The target was a carrier domain-containing protein from Streptomyces, possibly a single domain of it, with the sequence: MSQLPEQEEVSRIILEGLRDKLFLDGVTVDTNLVEPGLIDSAGFIRLFIVLEEEFDIEVTAHDLSLDRFQTVRSISEFVIAKRRRTVASESSVDAGRA

The starting binder was a nanobody of 125 residues, numbered here sequentially along the chain: QVQLVESGGGSVQAGGSLRLSCAASGKTGRIFLLGWFRQAPGKEREGVAALDAIFGKTYYADSVKGRFTVSLDNAKNTVYLQMNSLKPEDTALYYCAAGTYIDGGVLSESEYDYWGQGTQVTVSA

A model of the two together, with the target as the first chain:
């Protein structure tokens, strides 16, 4: 719960992306995305692109654990952890990459 | 820009085993589908095994089920094909392939964007 305000912000952005770009309505932060087949592999690839674009992070094969990606809540925790490492390393420089 | 390099091919007697490796390099973060294909002389290239890295699910052609196992070492960006109980009909040039989308049949060439040069497997009677 130490991350509540940031987690609420990240979760809201993810939920909006699910609604607007993946066309998934009725999803909450605790809705299981995996078990009911709500999102298949193609859907998760779209979700990963949303996360990368919205949060300027990279989702790689090392990150793949369906435990982390079961709900928006757990995805938000993953995003926050990634953002903190990225922001810390870029605090003085943003290298222009193509 | 992903480069795939196969290794581990060679000659073996029927009933033997080989382990193929495929090292991926370059911009590999978007590789979520990994596959092995083979092409025997005079035949079309066919899908042998595939791994969906998102769900960890593996797929096999009927001709190799129970004999071949595909696996992935994420830390090394390397996919493996363990081939056991090899038969002369397994003789072929084996290709590693990688895809950035999963949209259909995972043993279909059309799902794969990047290809290795191949490694020869020869199984003698």
């Amino acid at each position: 719960m130490s991350q509540l305000p940031e987690q609420e912000e990240v979760s809201r952005i993810i939920l909006e992306g699910l609604r607007d770009k993946l066309f998934l309505d009725g999803v909450t932060v605790d809705t299981n995305l995996v078990e009911p087949g709500l999102i298949d592999s193609a859907g998760f690839i779209r979700l990963f692109i949303v996360l990368e674009e919205e949060f300027d992070i990279e989702v790689t094969a090392h990150d793949l654990s369906l435990d982390r990606f079961q709900t928006v809540r757990s995805i938000s925790e993953f995003v926050i952890a990634k953002r903190r490492r990225t922001v810390a390393s870029e605090s003085s420089v943003d290298a222009g990459r193509a | 820009q992903v480069q795939l390099v196969e290794s581990g091919g060679g000659s073996v007697q029927a009933g033997g085993s080989l382990r193929l490796s495929c090292a991926a390099s370059g911009k590999t973060g978007r590789i979520f589908l990994l596959g092995w294909f083979r092409q025997a002389p005079g035949k079309e290239r066919e899908g042998v095994a595939a791994l969906d890295a998102i769900f960890g699910k593996t797929y096999y052609a009927d001709s190799v089920k129970g004999r071949f196992t595909v696996s992935l070492d994420n830390a090394k960006n390397t996919v493996y094909l363990q081939m056991n109980s090899l038969k002369p009909e397994d003789t072929a040039l084996y290709y590693c392939a990688a895809g950035t989308y999963i949209d259909g049949g995972v043993l279909s060439e059309s799902e794969y964007d990047y290809w290795g040069q191949g490694t020869q497997v020869t199984v003698s009677a």

The site on the target combined a hydrophobic helical face (Phe44, Ile45, Phe48) with Asp40 and Ser41 at one end, Glu52 at the other, and the neighboring stretch from Glu58 to Leu66. In the starting binder, Phe32 of CDR1, Ile54 and Phe55 of CDR2, and Tyr101 and Ile102 of CDR3 lay against this surface. The binder's Arg30 formed a salt bridge with target Glu52, and its Asp52 hydrogen-bonded to target Ser41.

All structures and outcomes described here were computed rather than measured. Each step made swaps in the parent, the best binder up to that point, and was compared with it.

After I54H/F55R, the binder was predicted to bind far more loosely. Both CDR2 residues had covered target Ser41 and Phe44, with Ile54 also reaching Ile45 and Phe48. The variant could not be placed reliably. Polar side chains probably suited this greasy surface poorly, although the two swaps could not be separated.

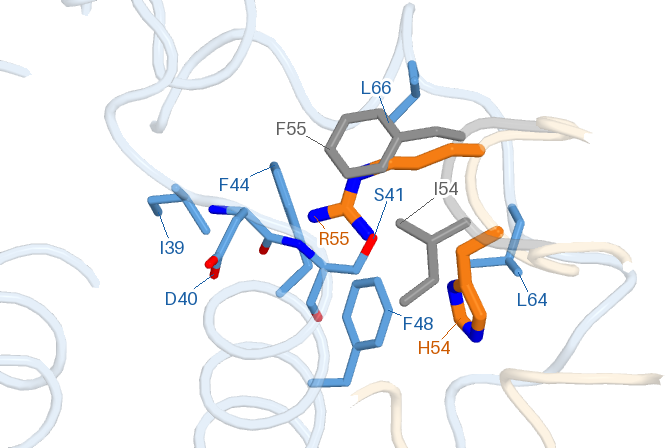
I54H/F55R laid onto the parent's pose near target Ser41, Phe44 and Phe48, with old side chains gray, new ones orange and target residues blue. Only one of the repeated predictions is pictured each time, with dashes for its possible hydrogen bonds; the text counts only contacts that most of the models share.

The computed effect of F55L on binding was favorable, and this variant became the parent. Leucine kept the packing against target Asp40, Ser41 and Phe44 but gave up Leu66. A smaller hydrophobic side chain may have fitted more comfortably, though the contacts alone did not explain the gain.

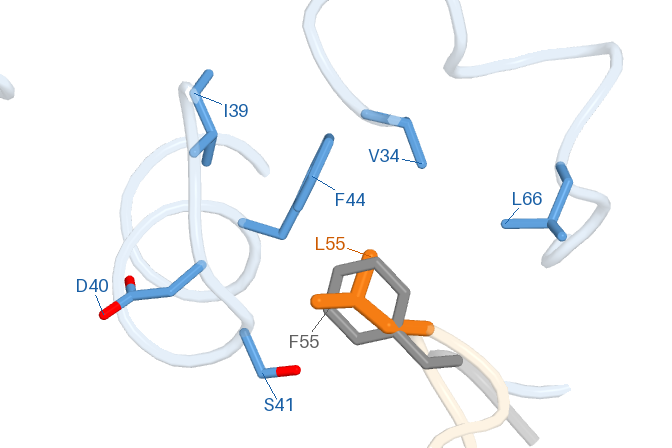
F55L beside target Asp40, Ser41, Phe44 and Leu66.

Swapping in G29F gave a weaker predicted binder. This CDR1 position retained its backbone hydrogen bond with target Ala61, the new ring rested on target Thr60, and binder Asn77 gained a hydrogen bond to target His62. However, binder Ile54 lost target Leu64 and binder Ile102 lost target Ile45, suggesting that the ring disturbed more valuable packing elsewhere.

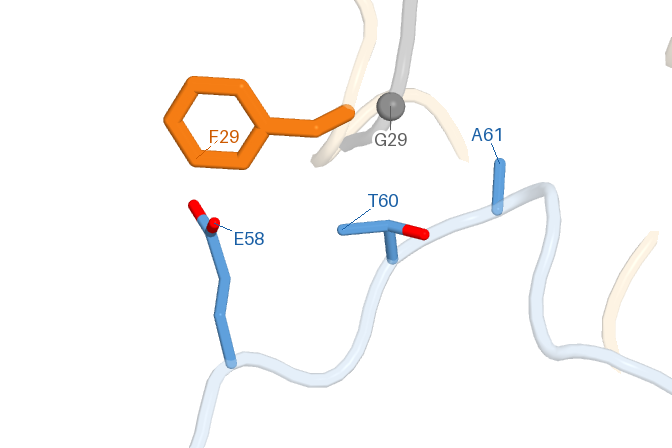
G29F with target Glu58, Thr60 and Ala61.

The model suggested that R30A left affinity far lower than before. Alanine had neither the reach nor the charge to maintain the salt bridge with target Glu52, and no dependable binding arrangement emerged. That polar link appeared to anchor CDR1.

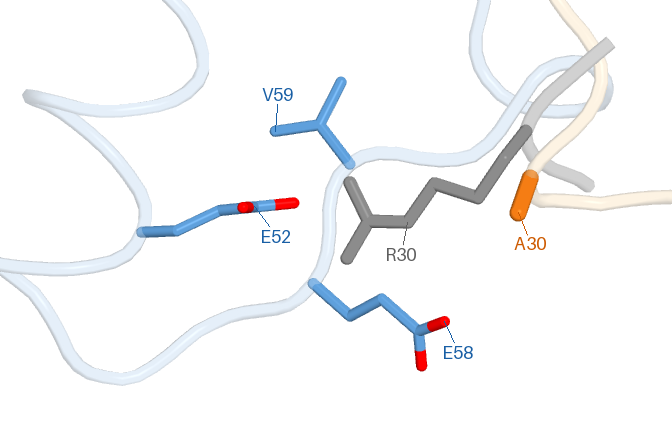
R30A with target Glu52, Glu58 and Val59.

When I54P was applied, binding was expected to weaken sharply. In the parent, Ile54 sat among target Ser41, Phe44, Ile45, Phe48 and Leu64, whereas the variant's position was uncertain. Proline probably filled this hollow poorly and may also have distorted CDR2.

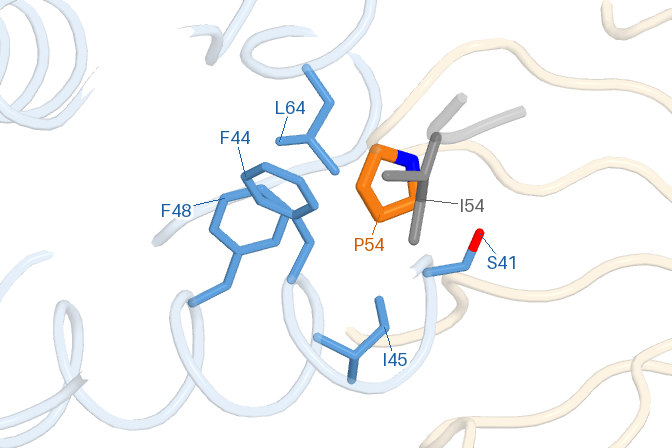
I54P among target Ser41, Phe44, Ile45, Phe48 and Leu64.

Variant D52R had a much lower predicted affinity than the parent, and no convincing complex. The swap replaced the short, acidic CDR2 partner of target Ser41 with a long cation, which presumably could not reproduce the hydrogen bond.

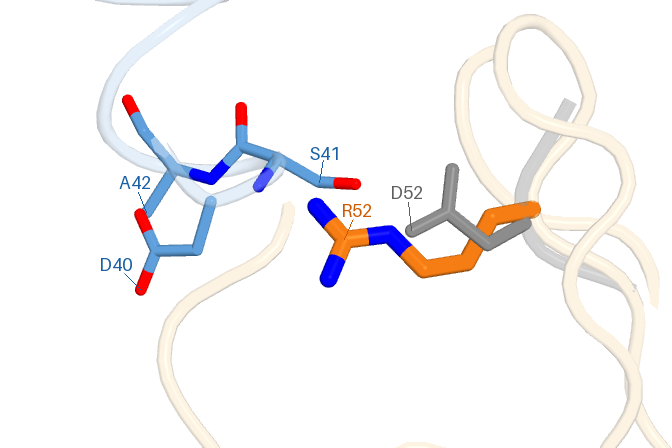
D52R laid onto the parent's pose beside target Asp40, Ser41 and Ala42.

After D52A, too, the modelled binding was far looser, and the binder found no settled position. Alanine added neither bulk nor positive charge, which pointed to the loss of aspartate itself, with its bond to target Ser41, as the difficulty.

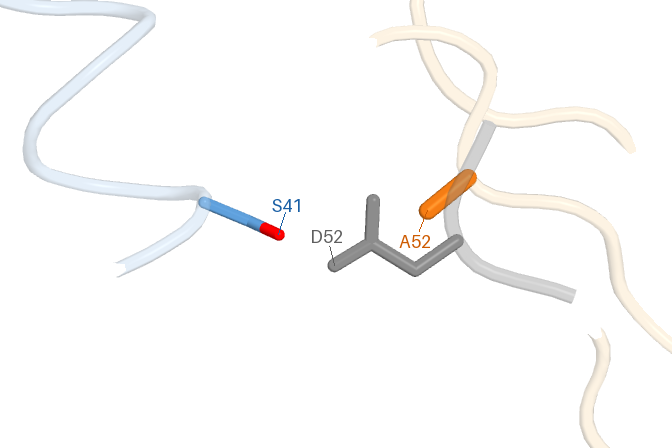
D52A opposite target Ser41.

The predicted effect of R30H/G56F was favorable, and both swaps joined Leu55 in the parent. Binder His30 exchanged the salt bridge for a hydrogen bond to target Glu52 and added one to the backbone of target Val59. In CDR2, where Gly56 had made no consistent contact, phenylalanine lay across target Leu64, Ser65 and Leu66. Either the new polar link or the wider hydrophobic cover could have accounted for the gain.

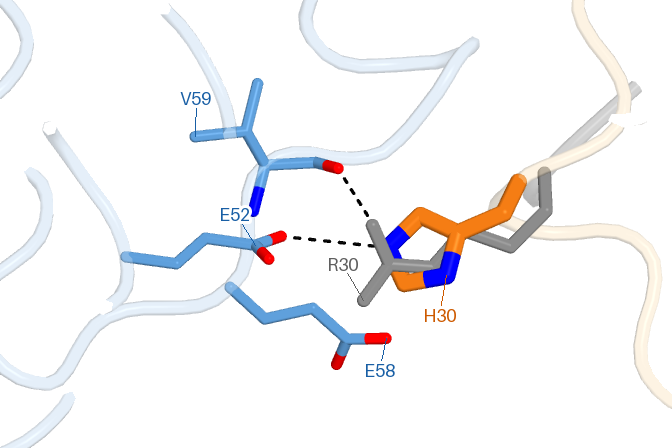
The R30H swap with target Glu52, Glu58 and Val59.

Swapping in I31M/I54H produced a far weaker predicted binder that could not be positioned with confidence. Ile31 in CDR1 had only grazed target Ala61, while Ile54 was central to the hydrophobic contact. Histidine at 54 was thus the likelier cause, though it was never tested alone.

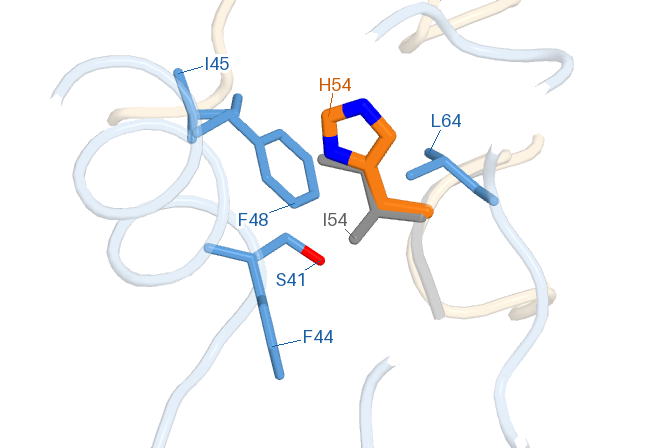
The I54H swap laid onto the parent's pose near target Phe44, Ile45, Phe48 and Leu64.

According to the model, I31W/Y101D left affinity much lower, with the complex poorly defined. The swaps put a large ring at the barely engaged position 31 and a charge where binder Tyr101 had packed against target Ile45. Either crowding in CDR1 or lost hydrophobic cover in CDR3 was a plausible cause.

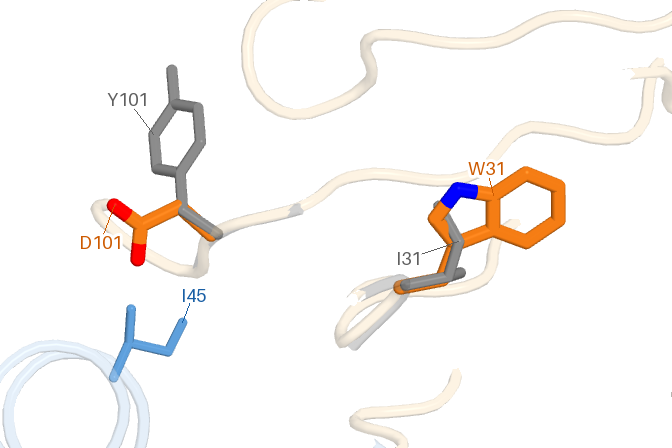
I31W/Y101D laid onto the parent's pose, with target Ile45.

With L55P applied, binding was expected to weaken greatly. Leucine had rested on target Asp40, Ser41 and Phe44, but the proline variant had no trustworthy placement. As at position 54, a short side chain and a constrained backbone probably undermined the fit of CDR2.

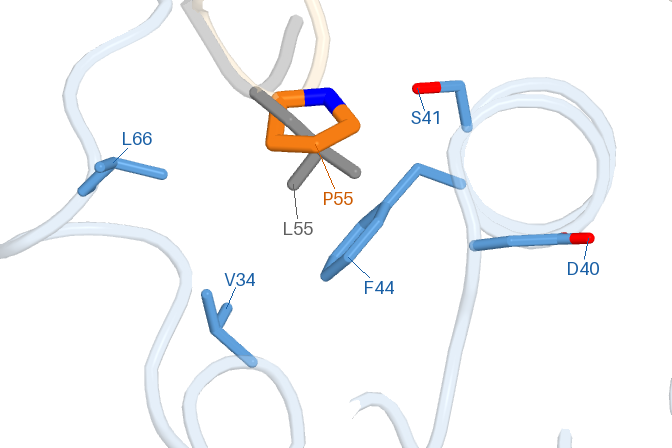
L55P laid onto the parent's pose near target Val34, Asp40, Ser41 and Phe44.

Variant T100W fell below the parent in predicted affinity. Threonine at this CDR3 position had scarcely reached target Ile45, whereas tryptophan packed against both Ile45 and Ile49, and binder Phe32 gained contact with target Thr60. These additions did not explain the decline, but they showed that more contact need not mean a better design.

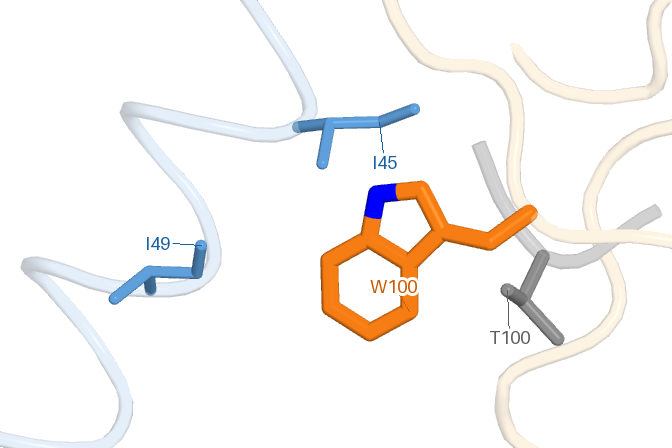
T100W against target Ile45 and Ile49.

After D52N, the binder was predicted to hold far more loosely, and its placement became unreliable. Asparagine resembles aspartate in size and can still form hydrogen bonds. The result therefore suggested that the charged carboxylate mattered, whether as an acceptor for target Ser41 or as support for the shape of CDR2.

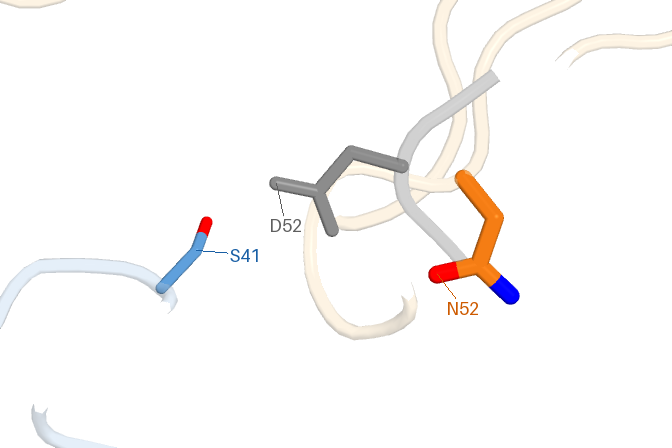
D52N opposite target Ser41.

The computed effect of Y101D/I102S was strongly detrimental. Both CDR3 residues had covered target Ile45, and Ile102 had also met Ser41. The binder moved to a different orientation, in which the new residues merely brushed target Arg85. Making both polar apparently removed the hold of CDR3 on the helix.

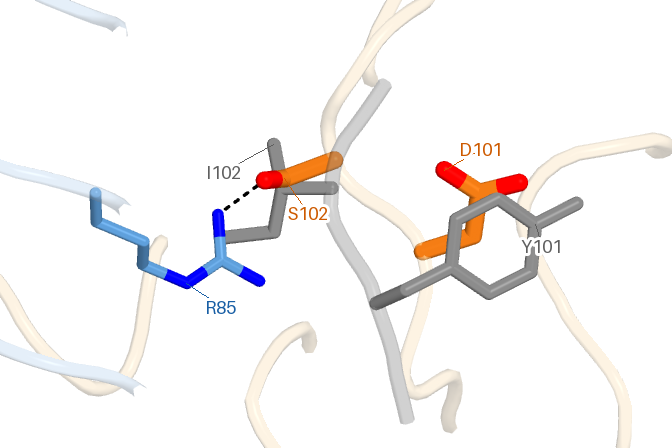
Y101D/I102S near target Arg85, with the old binder laid onto the new pose.

Swapping in H30K yielded a stronger predicted binder, which became the parent. Lysine restored the salt bridge with target Glu52 while keeping the hydrogen bond to the backbone of target Val59. Its flexible chain and positive charge seemed to combine the interactions that arginine and histidine had offered separately.

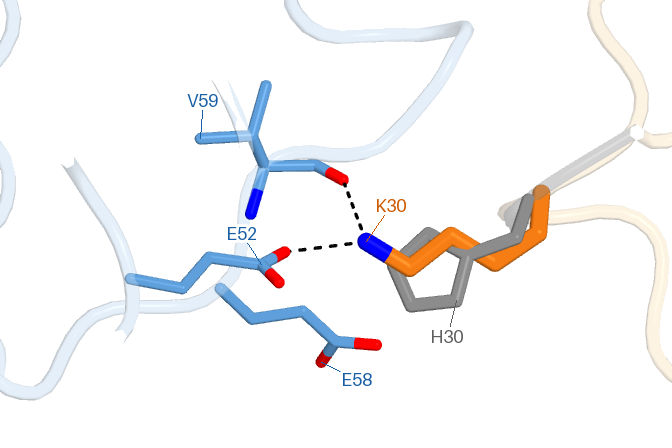
H30K with target Glu52, Glu58 and Val59.

The model indicated that D52I left affinity far below the parent's, without a credible bound arrangement. Isoleucine's side chain could not hydrogen-bond to target Ser41, and hydrophobic bulk was evidently no substitute for the carboxylate.

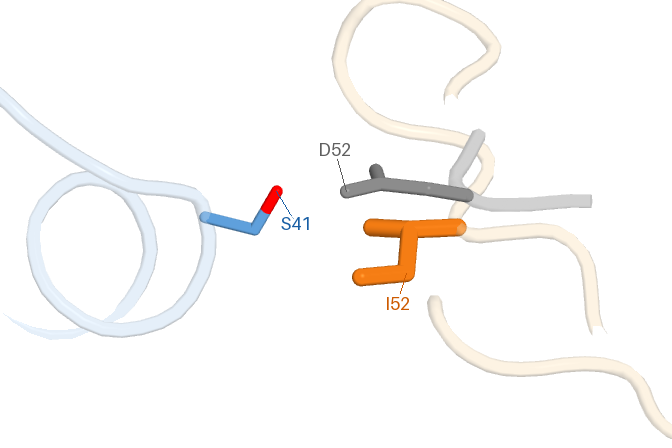
D52I opposite target Ser41.

When F56D was applied, binding was expected to weaken severely, and the binder's location was left in doubt. The swap replaced the ring covering target Leu64, Ser65 and Leu66 with a small anion. Since earlier parents had managed with glycine here, charge beside the leucines probably added to the cost of the lost packing.

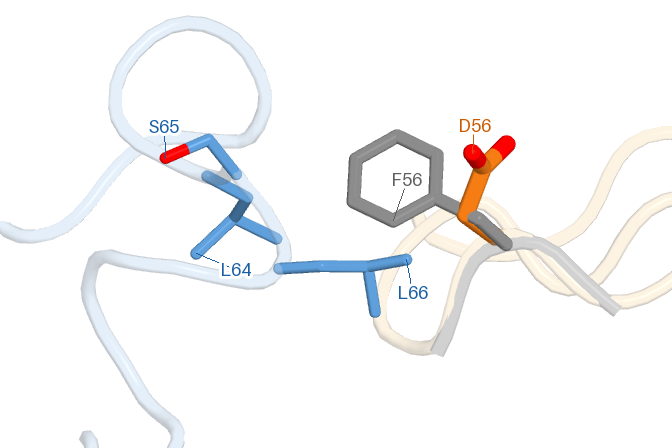
F56D laid onto the parent's pose beside target Leu64, Ser65 and Leu66.

Variant G29D was similar to the parent in predicted affinity and was not retained. Aspartate preserved the backbone hydrogen bond with target Ala61 and touched Thr60, but approached the like charge of target Glu58. The added contact and the repulsion may have offset each other.

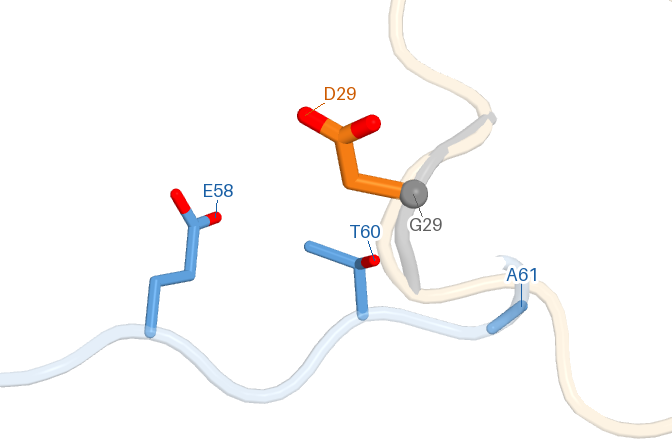
G29D with target Glu58, Thr60 and Ala61.

The best design overall carried R30K/F55L/G56F. It was predicted to bind far better than the starting nanobody, with a confidently modelled interface. Its sequence was: QVQLVESGGGSVQAGGSLRLSCAASGKTGKIFLLGWFRQAPGKEREGVAALDAILFKTYYADSVKGRFTVSLDNAKNTVYLQMNSLKPEDTALYYCAAGTYIDGGVLSESEYDYWGQGTQVTVSA

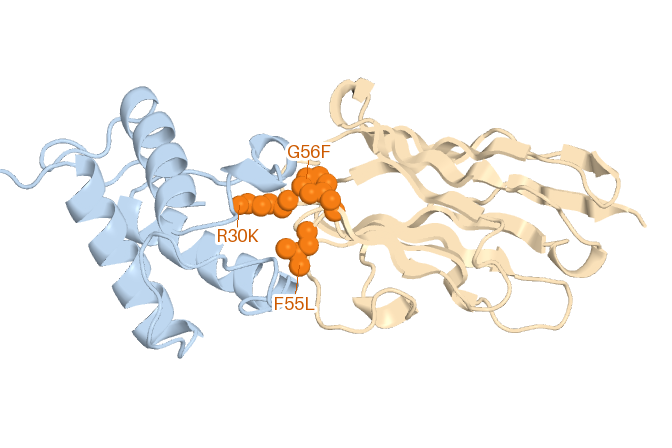
The final complex, with the target pale blue, the binder pale orange and the side chains that differ from the start as orange spheres.

Taken together, the predictions favored a hydrophobic center held between polar anchors. Binder Phe32 and Ile54 covered target Ile45, Phe48 and Leu64, and binder Ile102 covered Ser41 and Ile45. Leucine was preferred to phenylalanine at binder position 55, against target Val34, Asp40, Ser41 and Phe44, while an aromatic ring at 56 suited target Leu64 to Leu66. At one edge, target Ser41 called for aspartate at binder position 52, where no tested replacement was tolerated. At the other, target Glu52 and the Val59 backbone favored a hydrogen-bond donor at binder position 30, with positively charged lysine in the best design. Binder position 29 bonded to target Ala61 through its backbone and needed no side chain.

The predictions disfavored proline at binder positions 54 and 55, alanine at 30, large rings at 29 and 100, and variants that placed polar or charged side chains over the target's hydrophobic surface.